# Minibinder variants against a CheW-like domain

A loop leucine, directly after a proline, was the landmark of this site on a CheW-like domain-containing protein from Pseudomonadota. Helices 1 and 3 of a 65-residue minibinder met around it and extended across the neighboring strands of the target.

Target sequence: MARAGKLNLRAFQQELATRLAAKTTAQVEQSRLGLACAGSQWLIRLADAGEVIAVPTVATVPLTRSWYLGIANIRGNLYSIIDFGGFLGHEVQPSAHGTAPARLVLFGPRVGELRAGLVVERVLGLRNLVELVRGDSASHAPAWYGARWTDREGGMWQEIDLALLARDPGFLQVGV

Starting binder sequence: MSEEDRIAREFQASAFKKLQKKPLKEIPESDLEELDEALEKREGKVRKLMEKFIKQLKKVVKEAE

A model of the two together, with the target as the first chain:
Amino acid sequence: MARAGKLNLRAFQQELATRLAAKTTAQVEQSRLGLACAGSQWLIRLADAGEVIAVPTVATVPLTRSWYLGIANIRGNLYSIIDFGGFLGHEVQPSAHGTAPARLVLFGPRVGELRAGLVVERVLGLRNLVELVRGDSASHAPAWYGARWTDREGGMWQEIDLALLARDPGFLQVGV
Amino acid sequence: MSEEDRIAREFQASAFKKLQKKPLKEIPESDLEELDEALEKREGKVRKLMEKFIKQLKKVVKEAE
């Protein structure tokens, strides 16, 4: 079809975005983004993730926890940059250690208005829950932990809920 | 934690919360001037901590240009 009108192009692009969003919504509810951090594997809802980018230059902020790396300008917006491995070691797992910076996973708009990103060691790609076996829940877990999952190769995955993490008092209290 | 540390932290949290809500290019100069005015009312350790934070914040805001 010769979509000659310039208005037709815009309408066409919007229709494609609508179709993708509808299809992606149904499939995204089963999709997780896999992350490697602190010697463990983690799953977050794909719908809760924003961009995955290289770790930018970060400006440190005085009187903040060691896992709060600081602030950065990401596409014209002010973001908090979090060493997720360090956060886990300080707030959840005392044996966990800080993250060697490899990737920054931004919170997406579905998480809320908090502009933050988690530094993780690697992004492991997509996992579909229909291919995983749900396991027992962790004992004494933070409220933002979800289910545990096992993949076909015996790999263990801990699901976390970014929306709950974004409201967690321990995560929000970055001052020392 | 010292009272000076608490005052500096509260300043930092308040400023960050205000500035994080909108694109950096939309932040009016008057918002940045408020930070400097608050600094002028402080001395000693509190002032030094606030100065460091404001410098870092302005650096990030200027890089939006």

That leucine was target Leu63, and the strands offered further nonpolar surface at Ile71 and Leu78. All structures and outcomes here were computed predictions, not laboratory measurements. Each mutant was built on and compared with the baseline, the best design up to that point.

## p.Gln56Leu

The p.Gln56Leu mutant, altered in helix 3, was a poorer predicted binder. Binder Gln56 had rested against target Ala59 and hydrogen-bonded to the Thr60 backbone. Leucine kept the Ala59 contact and reached target Ile71 but could not form the bond, and binder Leu49 lost contact with target Leu63. The added nonpolar contact apparently did not repay these losses.

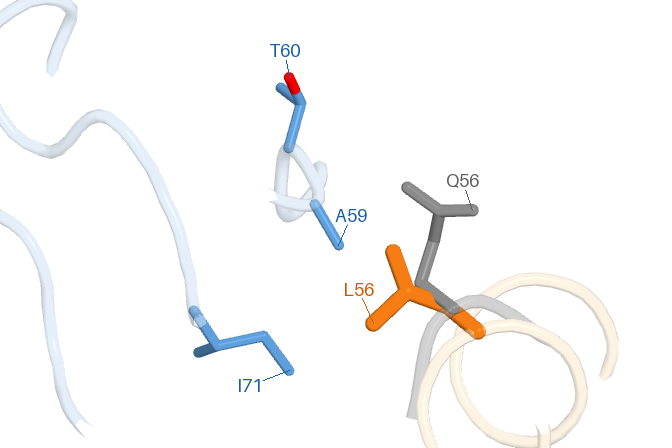
The p.Gln56Leu mutation, with the old side chain in gray, the new one in orange, and target Ala59, Thr60 and Ile71 in blue. These views use one predicted model apiece and draw its polar contacts as dashes; a bond that most other predictions lack is treated as absent in the text.

## p.Ala8Val + p.Ser14Lys

Predicted affinity increased with p.Ala8Val + p.Ser14Lys, and both helix 1 mutations entered the baseline. Binder Ala8 had only grazed target Leu63, whereas the larger valine packed against it. Position 14 had no consistent target contact before or after. Better coverage of Leu63 was the likeliest explanation, although neither mutation was tested alone. The gain came despite lost packing between binder Phe16 and target Ser80, and between binder Gln20 and target Arg115.

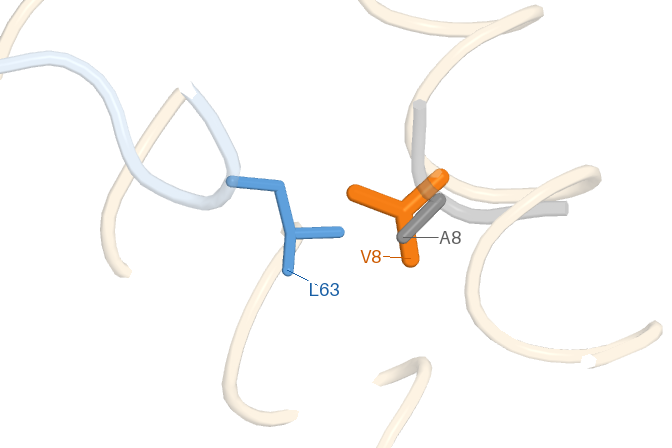
The p.Ala8Val mutation beside target Leu63.

## p.Leu19Phe

Also in helix 1, p.Leu19Phe ranked better and was carried forward. Both side chains merely brushed target Leu78. Elsewhere, the backbone of binder Val60 gained a hydrogen bond to target Asn73, while binder Phe16 lost its packing against Leu78. The contacts at position 19 did not explain the improvement, which may have been indirect.

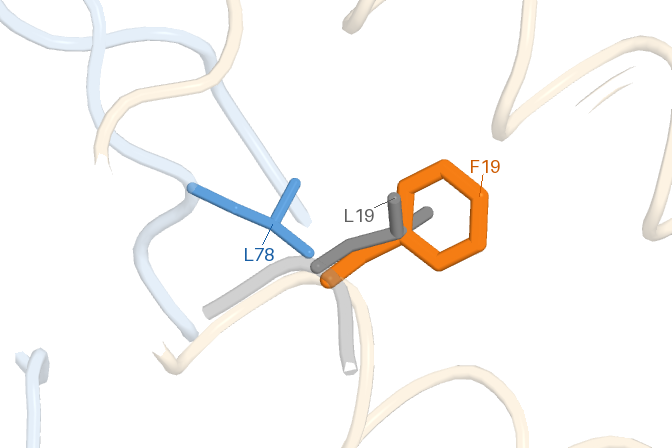
The p.Leu19Phe mutation with target Leu78.

## p.Val60Lys

The helix 3 mutation p.Val60Lys was predicted to destabilize the complex greatly. Valine had nestled among target Ile71, Ala72, Asn73 and Leu78. Lysine lost both the packing and the backbone hydrogen bond with Asn73, and binder Gln56 lost a hydrogen bond to target Thr60. A long, charged side chain probably fitted poorly on this largely nonpolar patch.

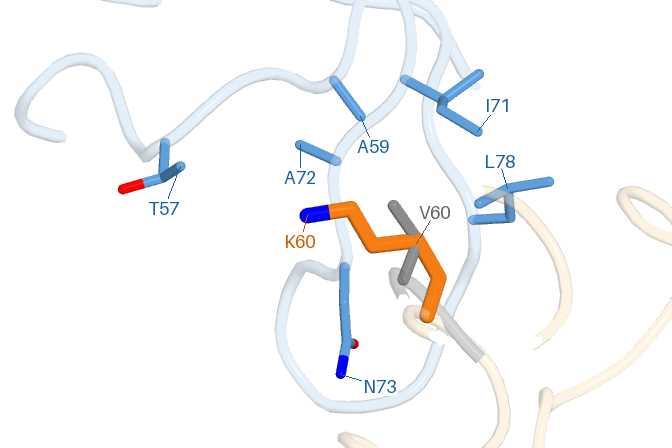
The p.Val60Lys mutation with target residues including Ile71, Ala72, Asn73 and Leu78.

## p.Gln56Tyr

With p.Gln56Tyr, predicted affinity decreased sharply. Tyrosine still lay against target Ala59, but glutamine's hydrogen bonding to Thr60 disappeared, and binder Phe53 came away from target Pro62. Leucine and tyrosine had now both ranked below glutamine, suggesting that an amide able to bond with this loop mattered more than extra nonpolar surface.

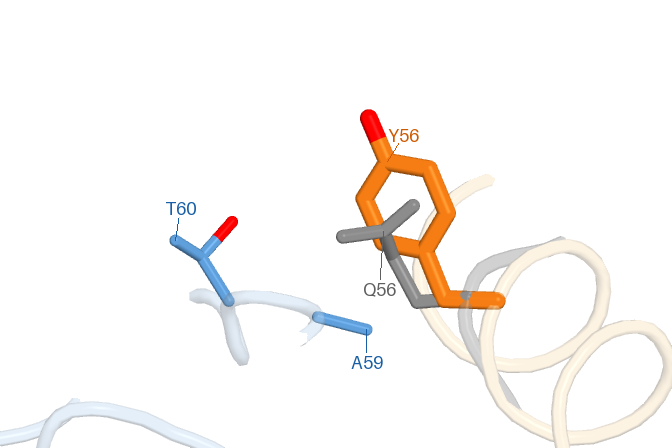
The p.Gln56Tyr mutation beside target Ala59 and Thr60.

## p.Pro23Thr + p.Leu24Phe

The p.Pro23Thr + p.Leu24Phe mutant, changed in the loop after helix 1, ranked worse. Position 23 stayed at the fringe of target Gly76 and Asn77. Like leucine, binder Phe24 contacted target Asn73, Gly76, Asn77 and Leu78 and made a backbone-to-backbone hydrogen bond with Gly76. These unchanged contacts left the decline unexplained; losing proline's rigidity or accommodating the larger ring could have contributed.

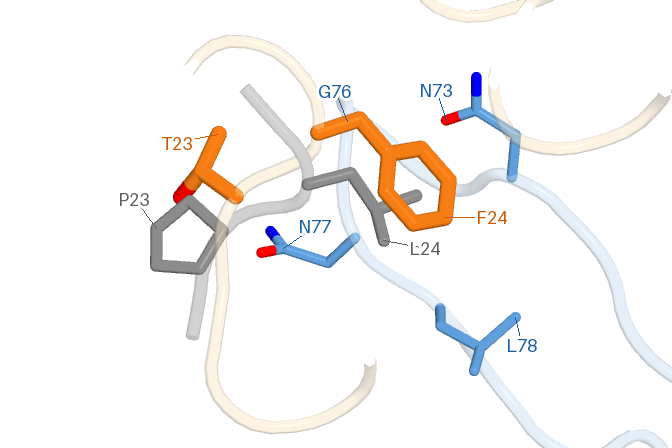
The p.Pro23Thr + p.Leu24Phe mutations with target Asn73, Gly76, Asn77 and Leu78.

## p.Leu49Trp

In helix 3, p.Leu49Trp gave a poorer predicted binder. Tryptophan retained leucine's contact with target Leu63 and added Pro62. However, binder Asp5 lost its contact with Leu63, and binder Val60 its backbone hydrogen bond to target Asn73. The bulky indole may have shifted how the helices sat on the target.

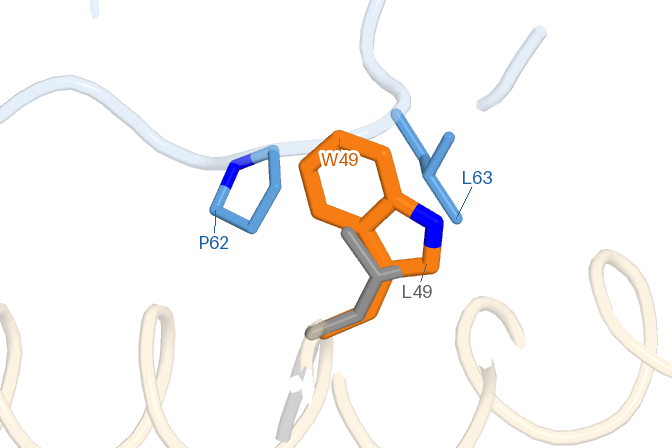
The p.Leu49Trp mutation beside target Pro62 and Leu63.

## p.Leu57Gly + p.Glu63Leu

The helix 3 pair p.Leu57Gly + p.Glu63Leu ranked far worse. Binder Leu57 had packed against target Leu78, while binder Glu63 had only skimmed target Asn73. The mutant could not be placed reliably on the target, so its contacts were unknown. Glycine removes a nonpolar side chain and tends to weaken helices, making it a plausible cause, but the two effects were not separated.

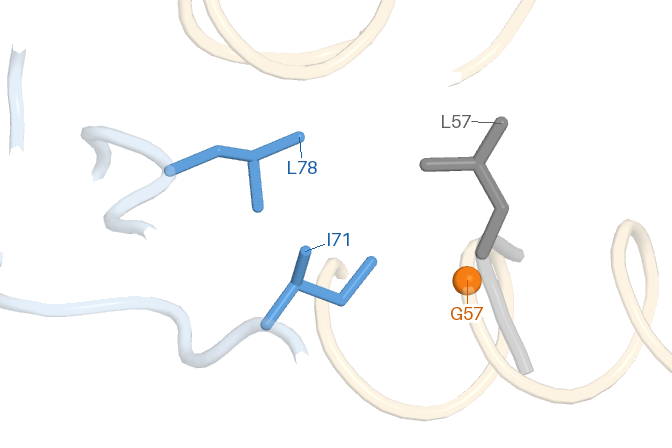
The p.Leu57Gly mutation with target Ile71 and Leu78.

## p.Leu24Ala + p.Leu49Ile

Predicted affinity decreased steeply with p.Leu24Ala + p.Leu49Ile. In the baseline, binder Leu24 had covered target Asn73 and Gly76 through Leu78, and binder Leu49 had met target Leu63. No dependable bound arrangement emerged for the mutant. Alanine was perhaps too short to fill leucine's place in the loop, though the β-branched isoleucine in helix 3 could also have contributed.

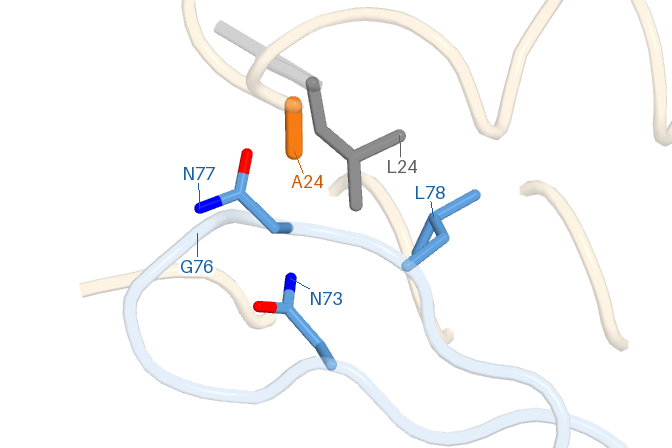
The p.Leu24Ala mutation with target Asn73, Gly76, Asn77 and Leu78.

## p.Phe16Ile

The helix 1 mutation p.Phe16Ile was predicted to stabilize the complex and joined the baseline. Phenylalanine had contacted target Val61 and Ile71. Isoleucine kept only Ile71, while binder Gln12 now packed against Val61. The smaller side chain may have let its neighbor settle closer while preserving nonpolar contact with the strand.

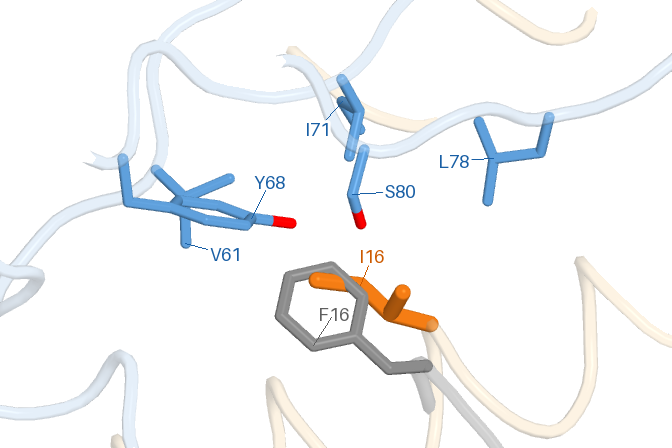
The p.Phe16Ile mutation with target Val61, Tyr68, Ile71, Leu78 and Ser80.

## p.Leu39Ala + p.Glu65Gln

The p.Leu39Ala + p.Glu65Gln mutant ranked about level with the baseline and was not kept. Neither binder position, 39 in helix 2 or 65 at the C-terminus, engaged the target consistently before or after, which probably explained the tolerance. Binder Val60 lost its backbone hydrogen bond to target Asn73 without evident cost.

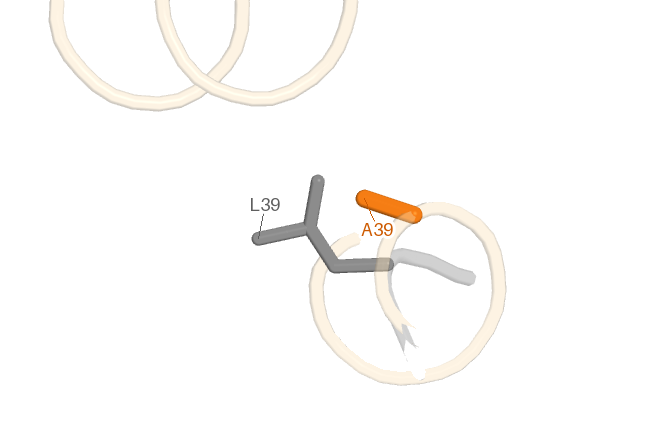
The p.Leu39Ala mutation, with no target residue near enough to draw.

## p.Glu65Gln

Alone, p.Glu65Gln left predicted affinity essentially unchanged, and the baseline stood. The terminal residue still made no lasting target contact, so its side-chain charge seemed unimportant. The bond from binder Val60 to target Asn73 vanished again, suggesting that it was dispensable.

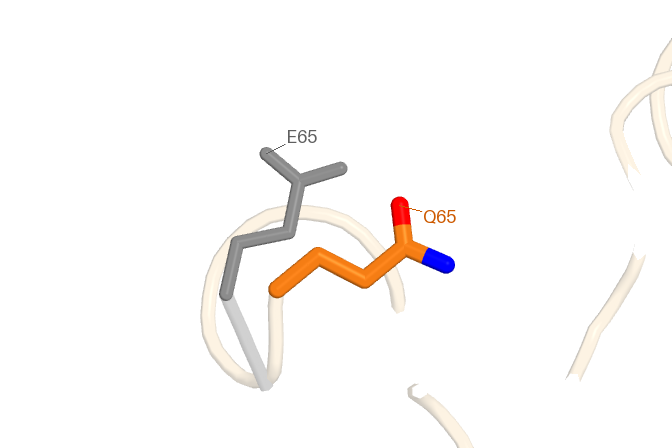
The p.Glu65Gln mutation, with no target residue close enough to show.

## p.Ile16Leu + p.Phe53Val

Combining p.Ile16Leu + p.Phe53Val produced a much poorer predicted binder. Binder Ile16 had packed against target Ile71, but leucine only brushed Tyr68, Ile71 and Leu78. In helix 3, binder Phe53 had spanned target Val61 and Pro62, whereas valine reached only Pro62.

The losses spread along helix 1: Arg9 left target Leu63, Gln12 left target Val61, and Gln20 lost its hydrogen bond to the target Leu78 backbone. The nonpolar center of the interface appeared to have loosened, though neither mutation could be blamed individually.

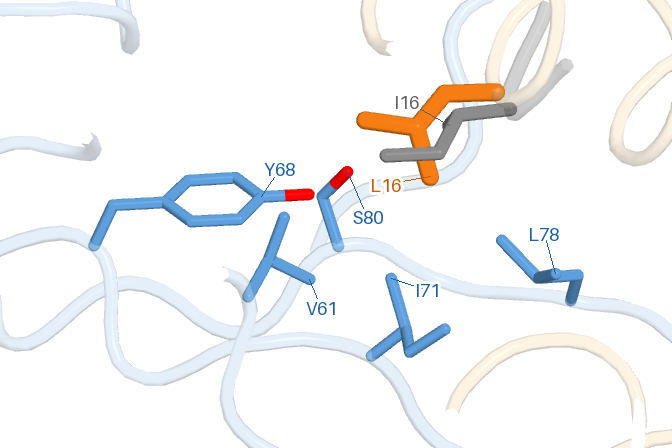
The p.Ile16Leu mutation with target Val61, Tyr68, Ile71, Leu78 and Ser80.

## p.Arg9Asn + p.Gln12Tyr

The helix 1 pair p.Arg9Asn + p.Gln12Tyr was predicted to destabilize the complex. Binder Arg9 had contacted target Leu63, Gly175 and Val176 and hydrogen-bonded to the Val176 backbone; the shorter asparagine retained only Gly175. Binder Tyr12 preserved glutamine's contact with target Val61 and its bond to the Pro62 backbone, and added packing against Pro62 and Thr64.

In helix 3, Leu49 replaced Phe53 against target Pro62, while Gln56 and Val60 lost hydrogen bonds to target Thr60 and Asn73, respectively. Either reduced reach at position 9 or crowding at position 12 could have been responsible.

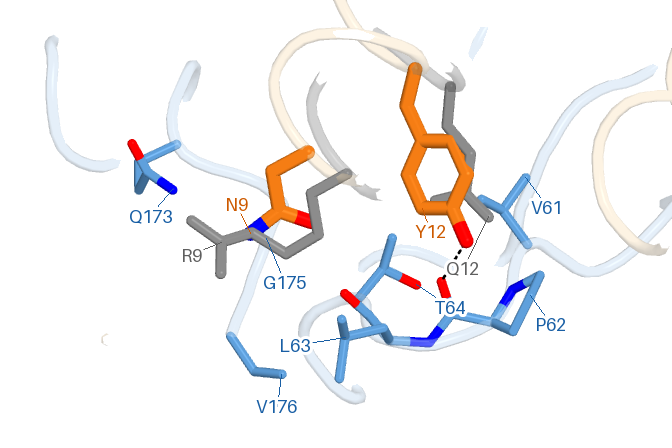
The p.Arg9Asn + p.Gln12Tyr mutations with target residues including Val61, Pro62, Leu63, Thr64, Gly175 and Val176.

## p.Arg9Val + p.Ala13Leu

The p.Arg9Val + p.Ala13Leu mutant ranked about the same as the baseline and was not adopted. Valine kept the contact with target Leu63 but gave up Gly175 and Val176. One helical turn along, binder Leu13 reached target Val174, where alanine had made no regular contact. Binder Gln20 and Gln56 lost hydrogen bonds to the backbones of target Leu78 and Thr60, and binder Phe53 left target Pro62. The new nonpolar contact may have offset these losses; arginine was not essential in this combination.

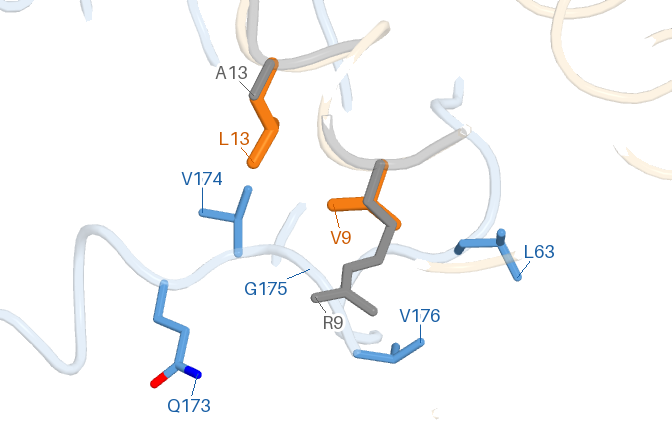
The p.Arg9Val + p.Ala13Leu mutations with target Leu63, Gln173, Val174, Gly175 and Val176.

## p.Ala8Val + p.Ser14Lys + p.Phe16Ile + p.Leu19Phe

The best design overall carried these four mutations. It ranked far better than the start, and its interface was predicted with confidence.

Final binder sequence: MSEEDRIVREFQAKAIKKFQKKPLKEIPESDLEELDEALEKREGKVRKLMEKFIKQLKKVVKEAE

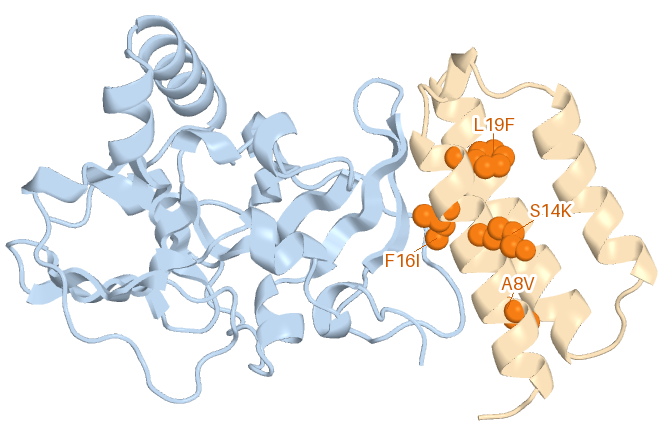
The whole final complex, with the target in pale blue, the binder in pale orange, and side chains that differ from the start as orange spheres.

The predictions favored nonpolar side chains sized to two adjoining target surfaces. On the Val61 to Leu63 loop, binder Val8 and Leu49 joined Asp5 and Arg9 around the leucine, while Phe53 covered the valine and proline. On the strands bearing target Ile71 and Leu78, the preferred binder residues were aliphatic: Ile16, Leu24, Leu57 and Val60. The evidence for positions 8, 24, 53 and 57 came only from paired mutations. Phenylalanine was favored over leucine at position 19, for unclear reasons.

Binder Gln12, Gln20 and Gln56 supplied hydrogen bonds to the target backbone, with the clearest support for keeping an amide at position 56. The predictions disfavored leucine or tyrosine there, lysine at 60, tryptophan at 49, and the pairs that shortened side chains at 24, 53 or 57. Overall, they favored a close nonpolar fit with Gln56 preserved over bulk added for extra contact.